# Mutating a helical minibinder against ThiS

The starting design was a 91-residue helical minibinder that lay with its first two helices against the thiamine biosynthesis protein ThiS from Anditalea andensis.

Target sequence: MEVIINDQRKNFPDHHQISAEELVSLTYPQSQKGIALAIGDKVIPKELWKATLIQPEDQLLIFRATQGG

Starting binder: SEELIEKNFKESLGWARYVIRRKFKRSKGKLTEEELKEYIKEAVRVALDNFLEVAEGLTDDMEKVEKKYKKKFKEFEKEMEKELKEFLKSQ

Backbone model:
Amino acid sequence: MEVIINDQRKNFPDHHQISAEELVSLTYPQSQKGIALAIGDKVIPKELWKATLIQPEDQLLIFRATQGG
Amino acid sequence: SEELIEKNFKESLGWARYVIRRKFKRSKGKLTEEELKEYIKEAVRVALDNFLEVAEGLTDDMEKVEKKYKKKFKEFEKEMEKELKEFLKSQ
């Protein structure tokens, strides 16, 4: 399945369906701390990530806060 | 580190401002002022929750950080409501 993350096309070939939580975990495997997500023009709070299914060709805006040392 | 917390706060506001303004533009003529106010509230809530998650790892006094920055996020929410009114006048 292909999606657009911050204007870049990304492919998840092993997934027919992927939740927002799974997509974030695959994209940032070390830590999901400080990540905010919007899909299209809808802001997705973290408590809804498990229940939110990503559709093919969805446009995601992912923000990751600057981490300290 | 108070400097890193403040930097993360400004970054969180930057993201929230961007998605809110994008919503205003993409929703032109399709959503009511009330619906757009609810979007502002949700975007601010997500940004605040994200900021507090990061700040927890950067301070020993989370109660002080929450008090200070919840107020600042509320002020930002009011700022965006003003911007919404100006945006709607321009339509």

Helix 1 crossed a hydrophobic patch on the target's strands, including A36, L61 and F63, and reached the target's C-terminal tail at T66. Helix 2 covered target V43 and P45 and hydrogen-bonded to the backbone of target G34 and I35. Salt bridges lined the rim.

All structures and binding changes here were computed, not measured. Each design was made from the best one so far, which I'll call the baseline, and mutations always refer to the binder.

## The ends of helix 1

The first design carried F24L, at a helix 1 position that had no lasting contact with ThiS. In the model, it behaved as a binder equivalent to the baseline and was not kept. The leucine stayed clear of the target too. A salt bridge between binder R26 and target D41 disappeared at no apparent cost.

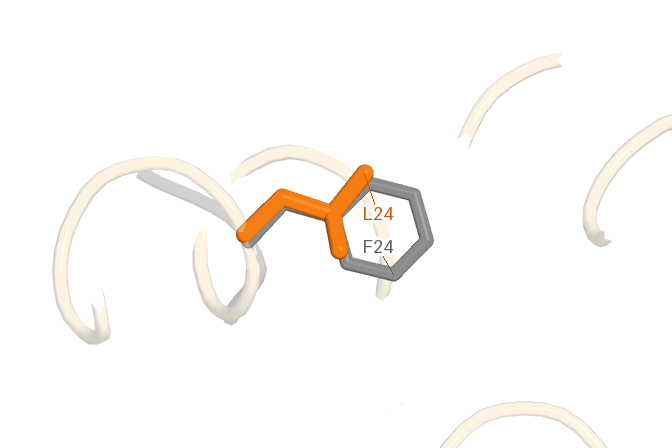
F24L, with the old side chain in gray and the new one in orange; target residues, blue in these close-ups, are too distant to appear here. These views use one predicted model apiece and draw its polar contacts as dashes; a bond that most other predictions lack is treated as absent in the text.

Toward the other end of the helix, K7T replaced a lysine that rested against target T66. This variant was predicted to bind no differently from the baseline, so K7 stayed. The shorter threonine no longer reached the tail, suggesting that the lysine's contact was worth little.

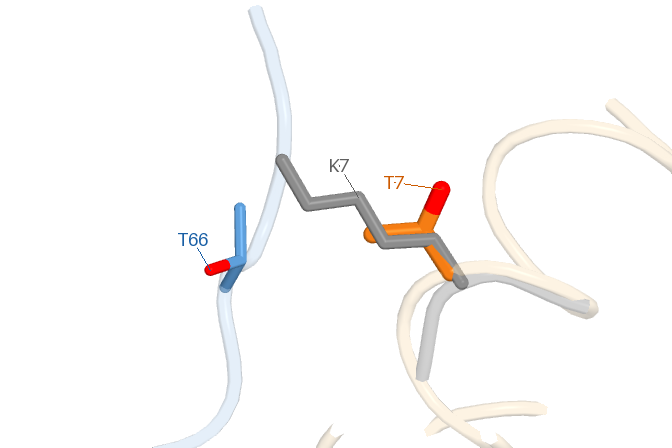
K7T beside target T66.

## Helix 2 and the loop at target V43 and P45

The next design combined Y39M and E42L. Binder Y39 had leaned on target D41 and V43 and hydrogen-bonded to the D41 backbone, while binder E42 only grazed target P45. Of the baseline and the double mutant, the better predicted binder was the mutant, and both mutations were carried forward.

M39 made no regular contact, but L42 settled over target V43 and P45. Helix 1 also adjusted its contacts with the tail, and binder V19 met target A38. Covering a nonpolar patch with leucine was a plausible source of the gain, though this design could not separate the two mutations.

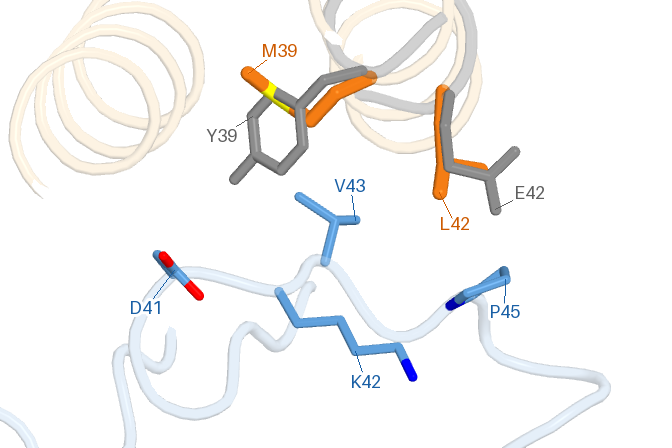
Y39M and E42L with target D41, K42, V43 and P45.

L42E then swapped that leucine, lying on target V43 and P45, back to glutamate while leaving M39 in place. Following this mutation, the modelled complex was less stable, and L42 was retained. The glutamate only skimmed both residues, probably because a carboxylate is costly to pull out of water onto a nonpolar surface. This isolated a benefit from leucine in the M39 background, leaving open whether Y39M itself helped.

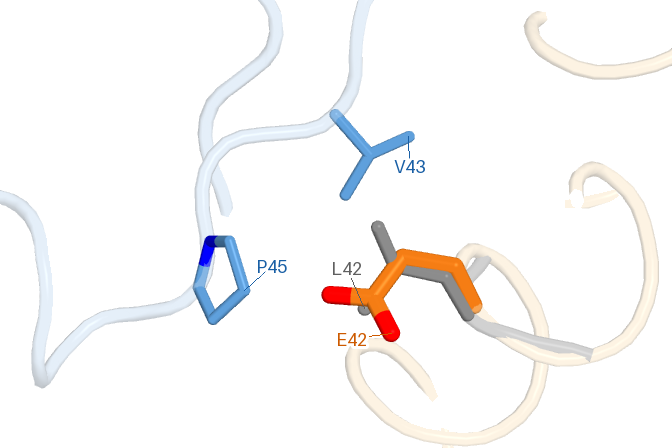
L42E next to target V43 and P45.

## Hydrogen bonds to the target's backbone

N8H and E53D came together. Binder N8 touched target T66 and hydrogen-bonded to its backbone. Binder E53 lay against target K33, bonded to the backbone of target G34 and formed a salt bridge with target K46. For this design, the computed association was disfavored relative to the baseline, and neither mutation was kept.

H8 contacted target F63 and A65 but lacked the T66 bond, and binder L4 also left T66. D53 held on to target K33 and G34, adding a backbone hydrogen bond with K33, but was apparently too short to reach K46. Either mutation, or both, could have been responsible.

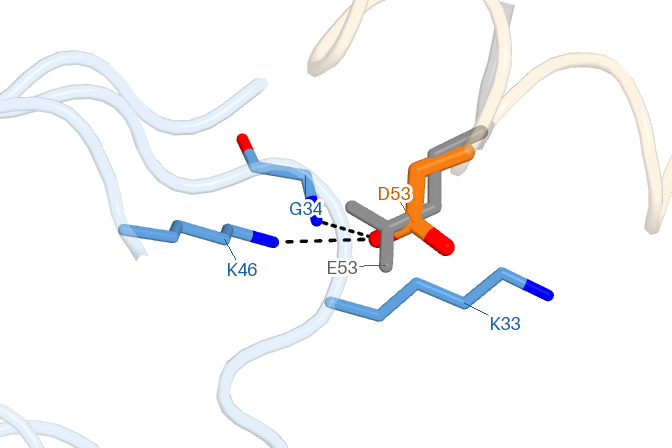
E53D with target K33, G34 and K46.

## The hydrophobic center

W15F changed the helix 1 tryptophan that spread across target A36, L37, V43 and F63. The variant behaved as an improved binder in the prediction and became the baseline.

F15 kept target A36 and F63 and picked up L61. Around it, binder V19 moved from target A38 to V43, binder K7 regained target T66, and binder E11 recovered a hydrogen bond to the T66 backbone. Binder L4 and R22 lost touch with target T66 and L61, respectively. The smaller ring may have let the helix seat more comfortably on the strands.

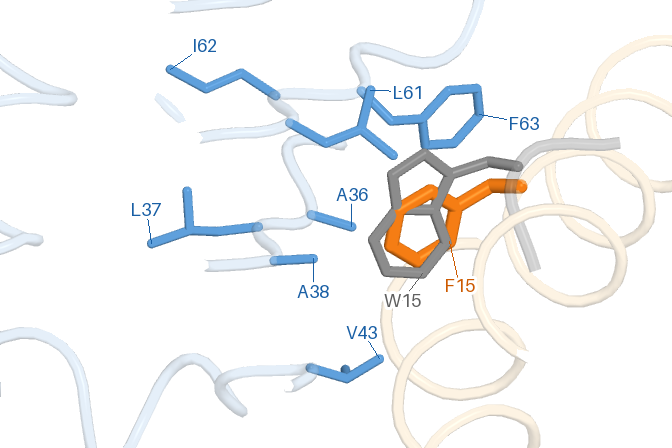
W15F among target A36, L37, A38, V43, L61, I62 and F63.

On helix 2, V46F replaced the valine that sat against target V43 and P45. This variant was predicted to be a far weaker binder than the baseline and was dropped. The model could not place it reliably on ThiS, so its contacts were unknown. Most likely valine already filled the available space, and a rigid aromatic ring held the surfaces apart.

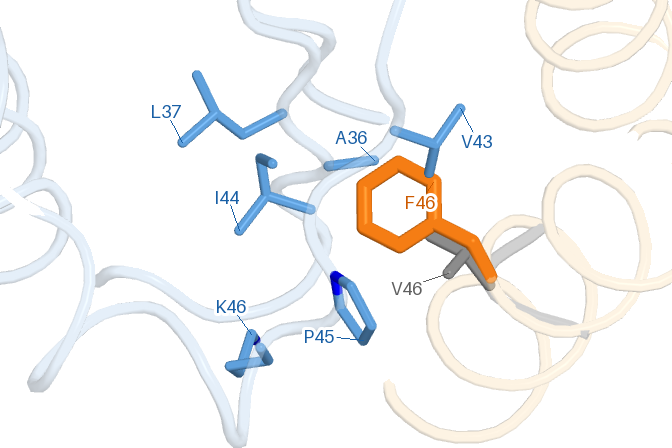
V46F superimposed on the earlier design's pose, with target A36, L37, V43, I44, P45 and K46.

## The target's tail and the rim

E11M replaced a glutamate that lay against target F63 and hydrogen-bonded to both the backbone and side chain of target T66. Between this variant and the baseline, the better predicted binder was the baseline, so E11 remained. Methionine still touched F63 and T66 but made neither bond, and binder V54 shifted from target Q67 to A65. Nonpolar contact seemed a poor substitute for hydrogen bonds here.

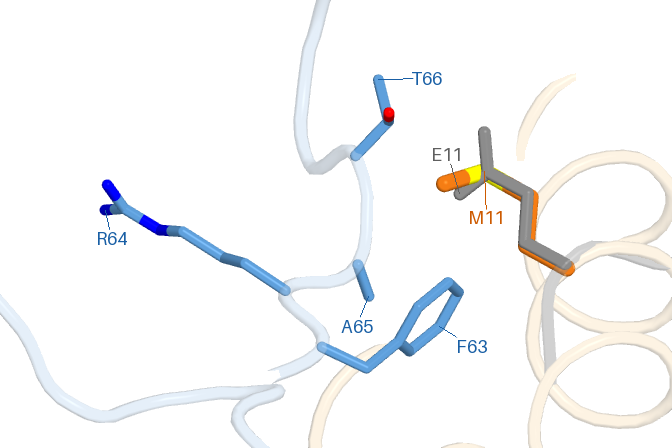
E11M with target F63, R64, A65 and T66.

K7L revisited the lysine alongside target T66. After this mutation the modelled complex was about equally stable, and the baseline stood. Leucine preserved the T66 contact, while binder V54 lost target Q67. With lysine, threonine and leucine all tolerated, position 7 looked peripheral.

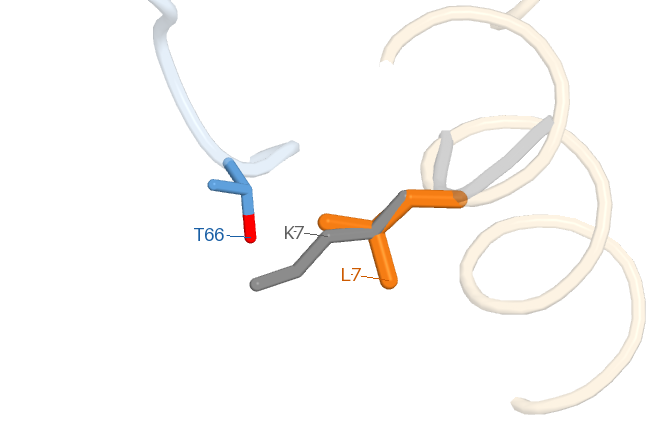
K7L beside target T66.

At the opposite rim, R26N replaced an arginine that touched target D41. The predicted association was on par with the baseline, so the mutation was not adopted. Asparagine kept the contact and added a hydrogen bond to D41. At an edge like this, such a bond probably does little more than replace one to water.

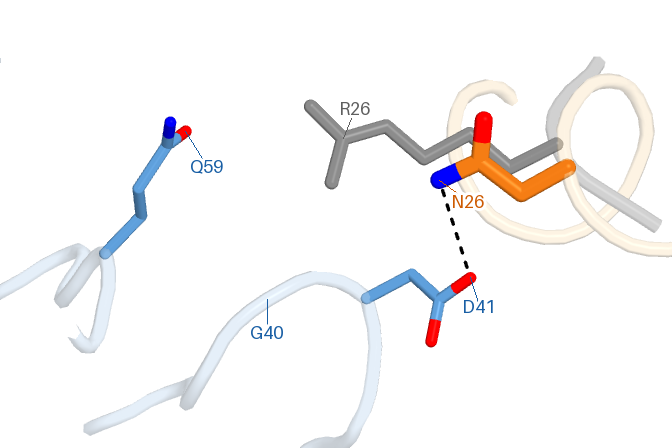
R26N near target G40, D41 and Q59.

Back at the tail, N8D altered the asparagine bonded to the backbone of target T66. In the model it behaved as a binder equivalent to the baseline, and N8 stayed. Aspartate lost the bond and merely brushed target A65, so that bond appeared dispensable. This hinted that the earlier N8H and E53D design had suffered from histidine's bulk or from shortening E53, though neither was tested alone.

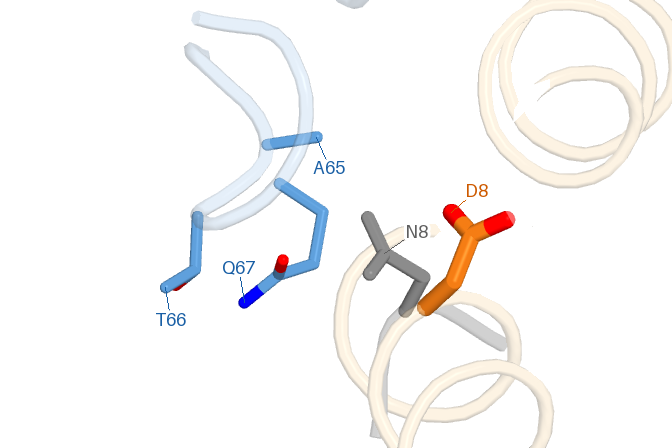
N8D with target A65, T66 and Q67.

## Beside target V43 and F63

A43M enlarged a helix 2 alanine that was only just in reach of target V43. The variant was predicted to be a weaker binder than the baseline and was set aside. Both M43 and binder L42 now pressed against target V43, but binder V19 lost that residue and binder F15 lost target L61. The added bulk on helix 2 may have nudged helix 1 out of its seat.

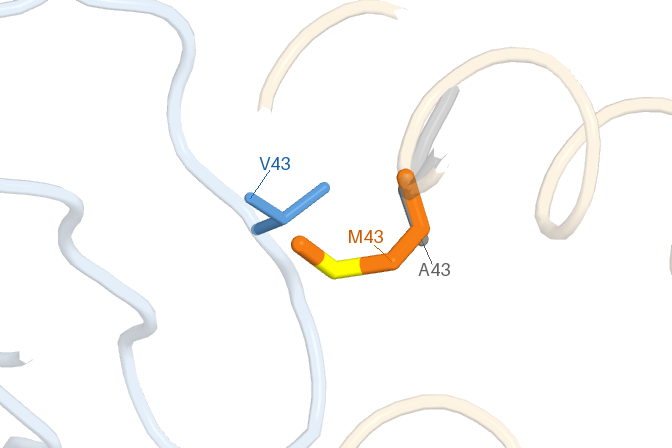
A43M next to target V43.

S12N enlarged a helix 1 serine that made only glancing contact with target F63. Of the two designs, the model favored the variant as the better binder, and N12 joined the baseline. Asparagine lay against F63 while the other contacts held. It probably filled a small gap without disturbing its neighbors; no new hydrogen bond to the target appeared.

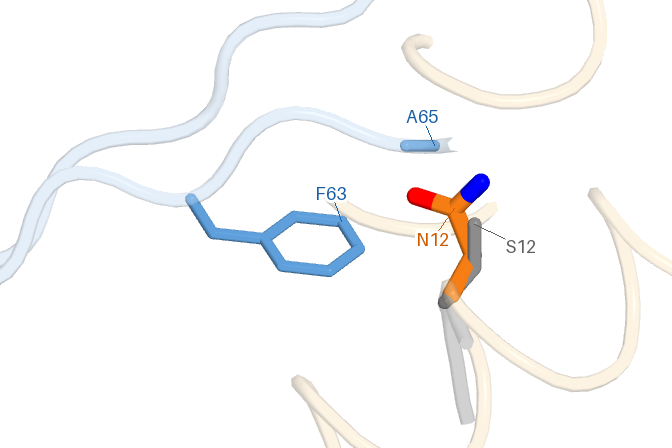
S12N with target F63 and A65.

## Polar contacts at target K33 and T66

G57D added a side chain where a helix 2 glycine had scarcely met target K33. Following the mutation, the computed complex was about as stable as before, so G57 was retained. The aspartate formed a salt bridge with K33, but the cost of desolvating the charges and restraining a flexible lysine may have cancelled the attraction.

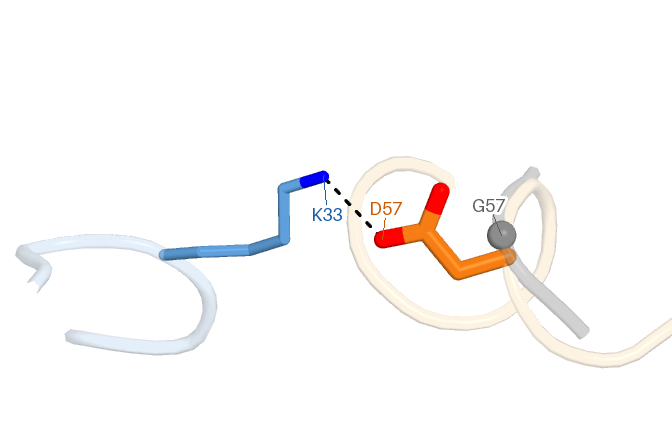
G57D beside target K33.

E11Q removed the charge from the glutamate that touched target F63 and T66 and bonded to T66's backbone and side chain. For this binder, the predicted association matched the baseline, which stayed as it was. Glutamine preserved both hydrogen bonds and contacted target F63 and A65. The position therefore seemed to need hydrogen bonding more than negative charge.

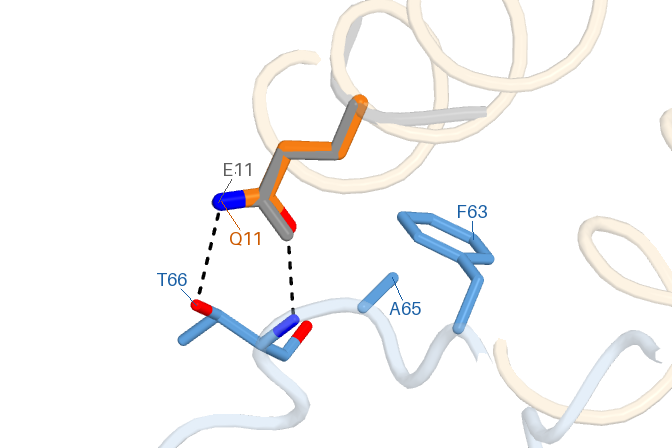
E11Q with target F63, A65 and T66.

E11L put leucine in place of that same glutamate between target F63 and T66. It behaved as a compromised binder in the model and was not kept. Leucine touched only F63. The T66 bonds vanished, and binder L4 lost target Q67, binder K7 lost target T66, and binder N8 lost its bond to the T66 backbone. Together with the methionine and glutamine results, this suggested that a polar group at position 11 helped hold the tail against helix 1.

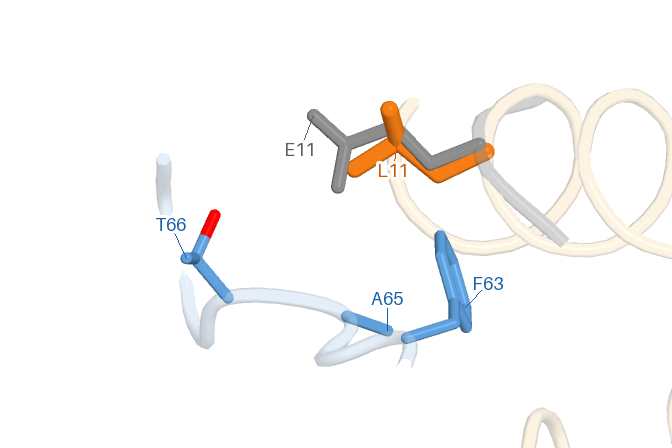
E11L with target F63, A65 and T66.

## Near target L61, and out on helix 3

Y18F removed the hydroxyl from a tyrosine resting on target L61. The variant was no different from the baseline in predicted binding, so Y18 stayed. Phenylalanine kept the L61 contact, although binder L4 lost target Q67. The ring presumably supplied whatever this position contributed.

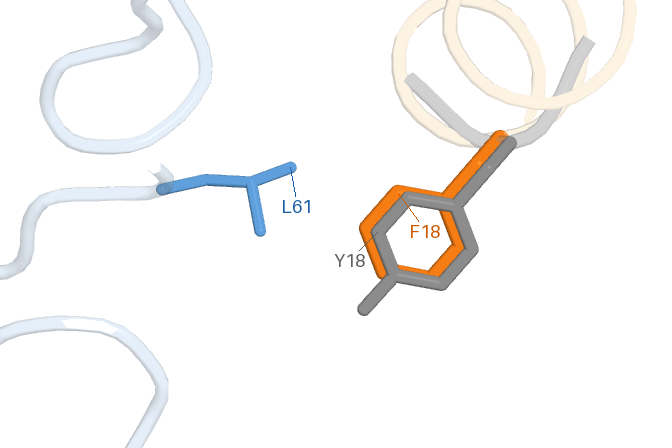
Y18F against target L61.

E66K reversed a charge on binder helix 3, at a residue with no persistent contact with ThiS. Neither the variant nor the baseline emerged as the better predicted binder, and the glutamate was left in place. The lysine did not engage the target either, which likely explained the indifference.

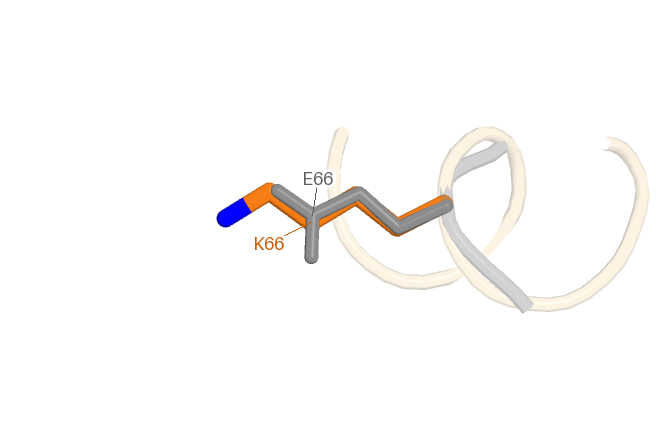
E66K, with no target residue near enough to be drawn.

## What ThiS wants from a binder

The best design overall carried S12N, W15F, Y39M and E42L. It was predicted to bind far better than the starting design, and its interface was modelled with confidence.

Final binder: SEELIEKNFKENLGFARYVIRRKFKRSKGKLTEEELKEMIKLAVRVALDNFLEVAEGLTDDMEKVEKKYKKKFKEFEKEMEKELKEFLKSQ

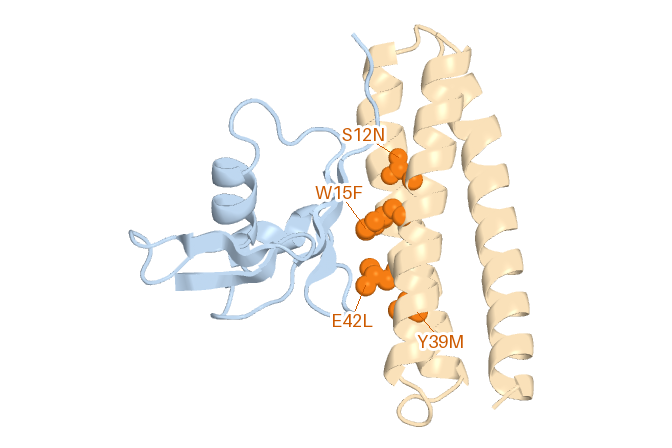
The final complex, with ThiS in pale blue, the binder in pale orange and the side chains that differ from the start as orange spheres.

The predictions favored a closely fitted hydrophobic center. That meant phenylalanine over tryptophan at binder position 15, against target A36, L61 and F63, with asparagine over serine beside it at 12. Facing target V43 and P45, they favored leucine over glutamate at binder position 42 and small side chains at 43 and 46. At binder position 11, they favored glutamate or glutamine, each able to hydrogen-bond to target T66.

The best design also retained the bonds from binder N50 and E53 to the target backbone around G34, and salt bridges from binder K23, R45 and E53 to target D41, E47 and K46, respectively. None of those binder residues was mutated alone, so their individual value remained unknown. Adding polar contacts at binder positions 26 and 57 brought no predicted gain.

By these predictions, the things to avoid on the binder were a nonpolar side chain at 11, an acid at 42, the pairing of N8H with E53D, and extra bulk at 43 or, above all, at 46.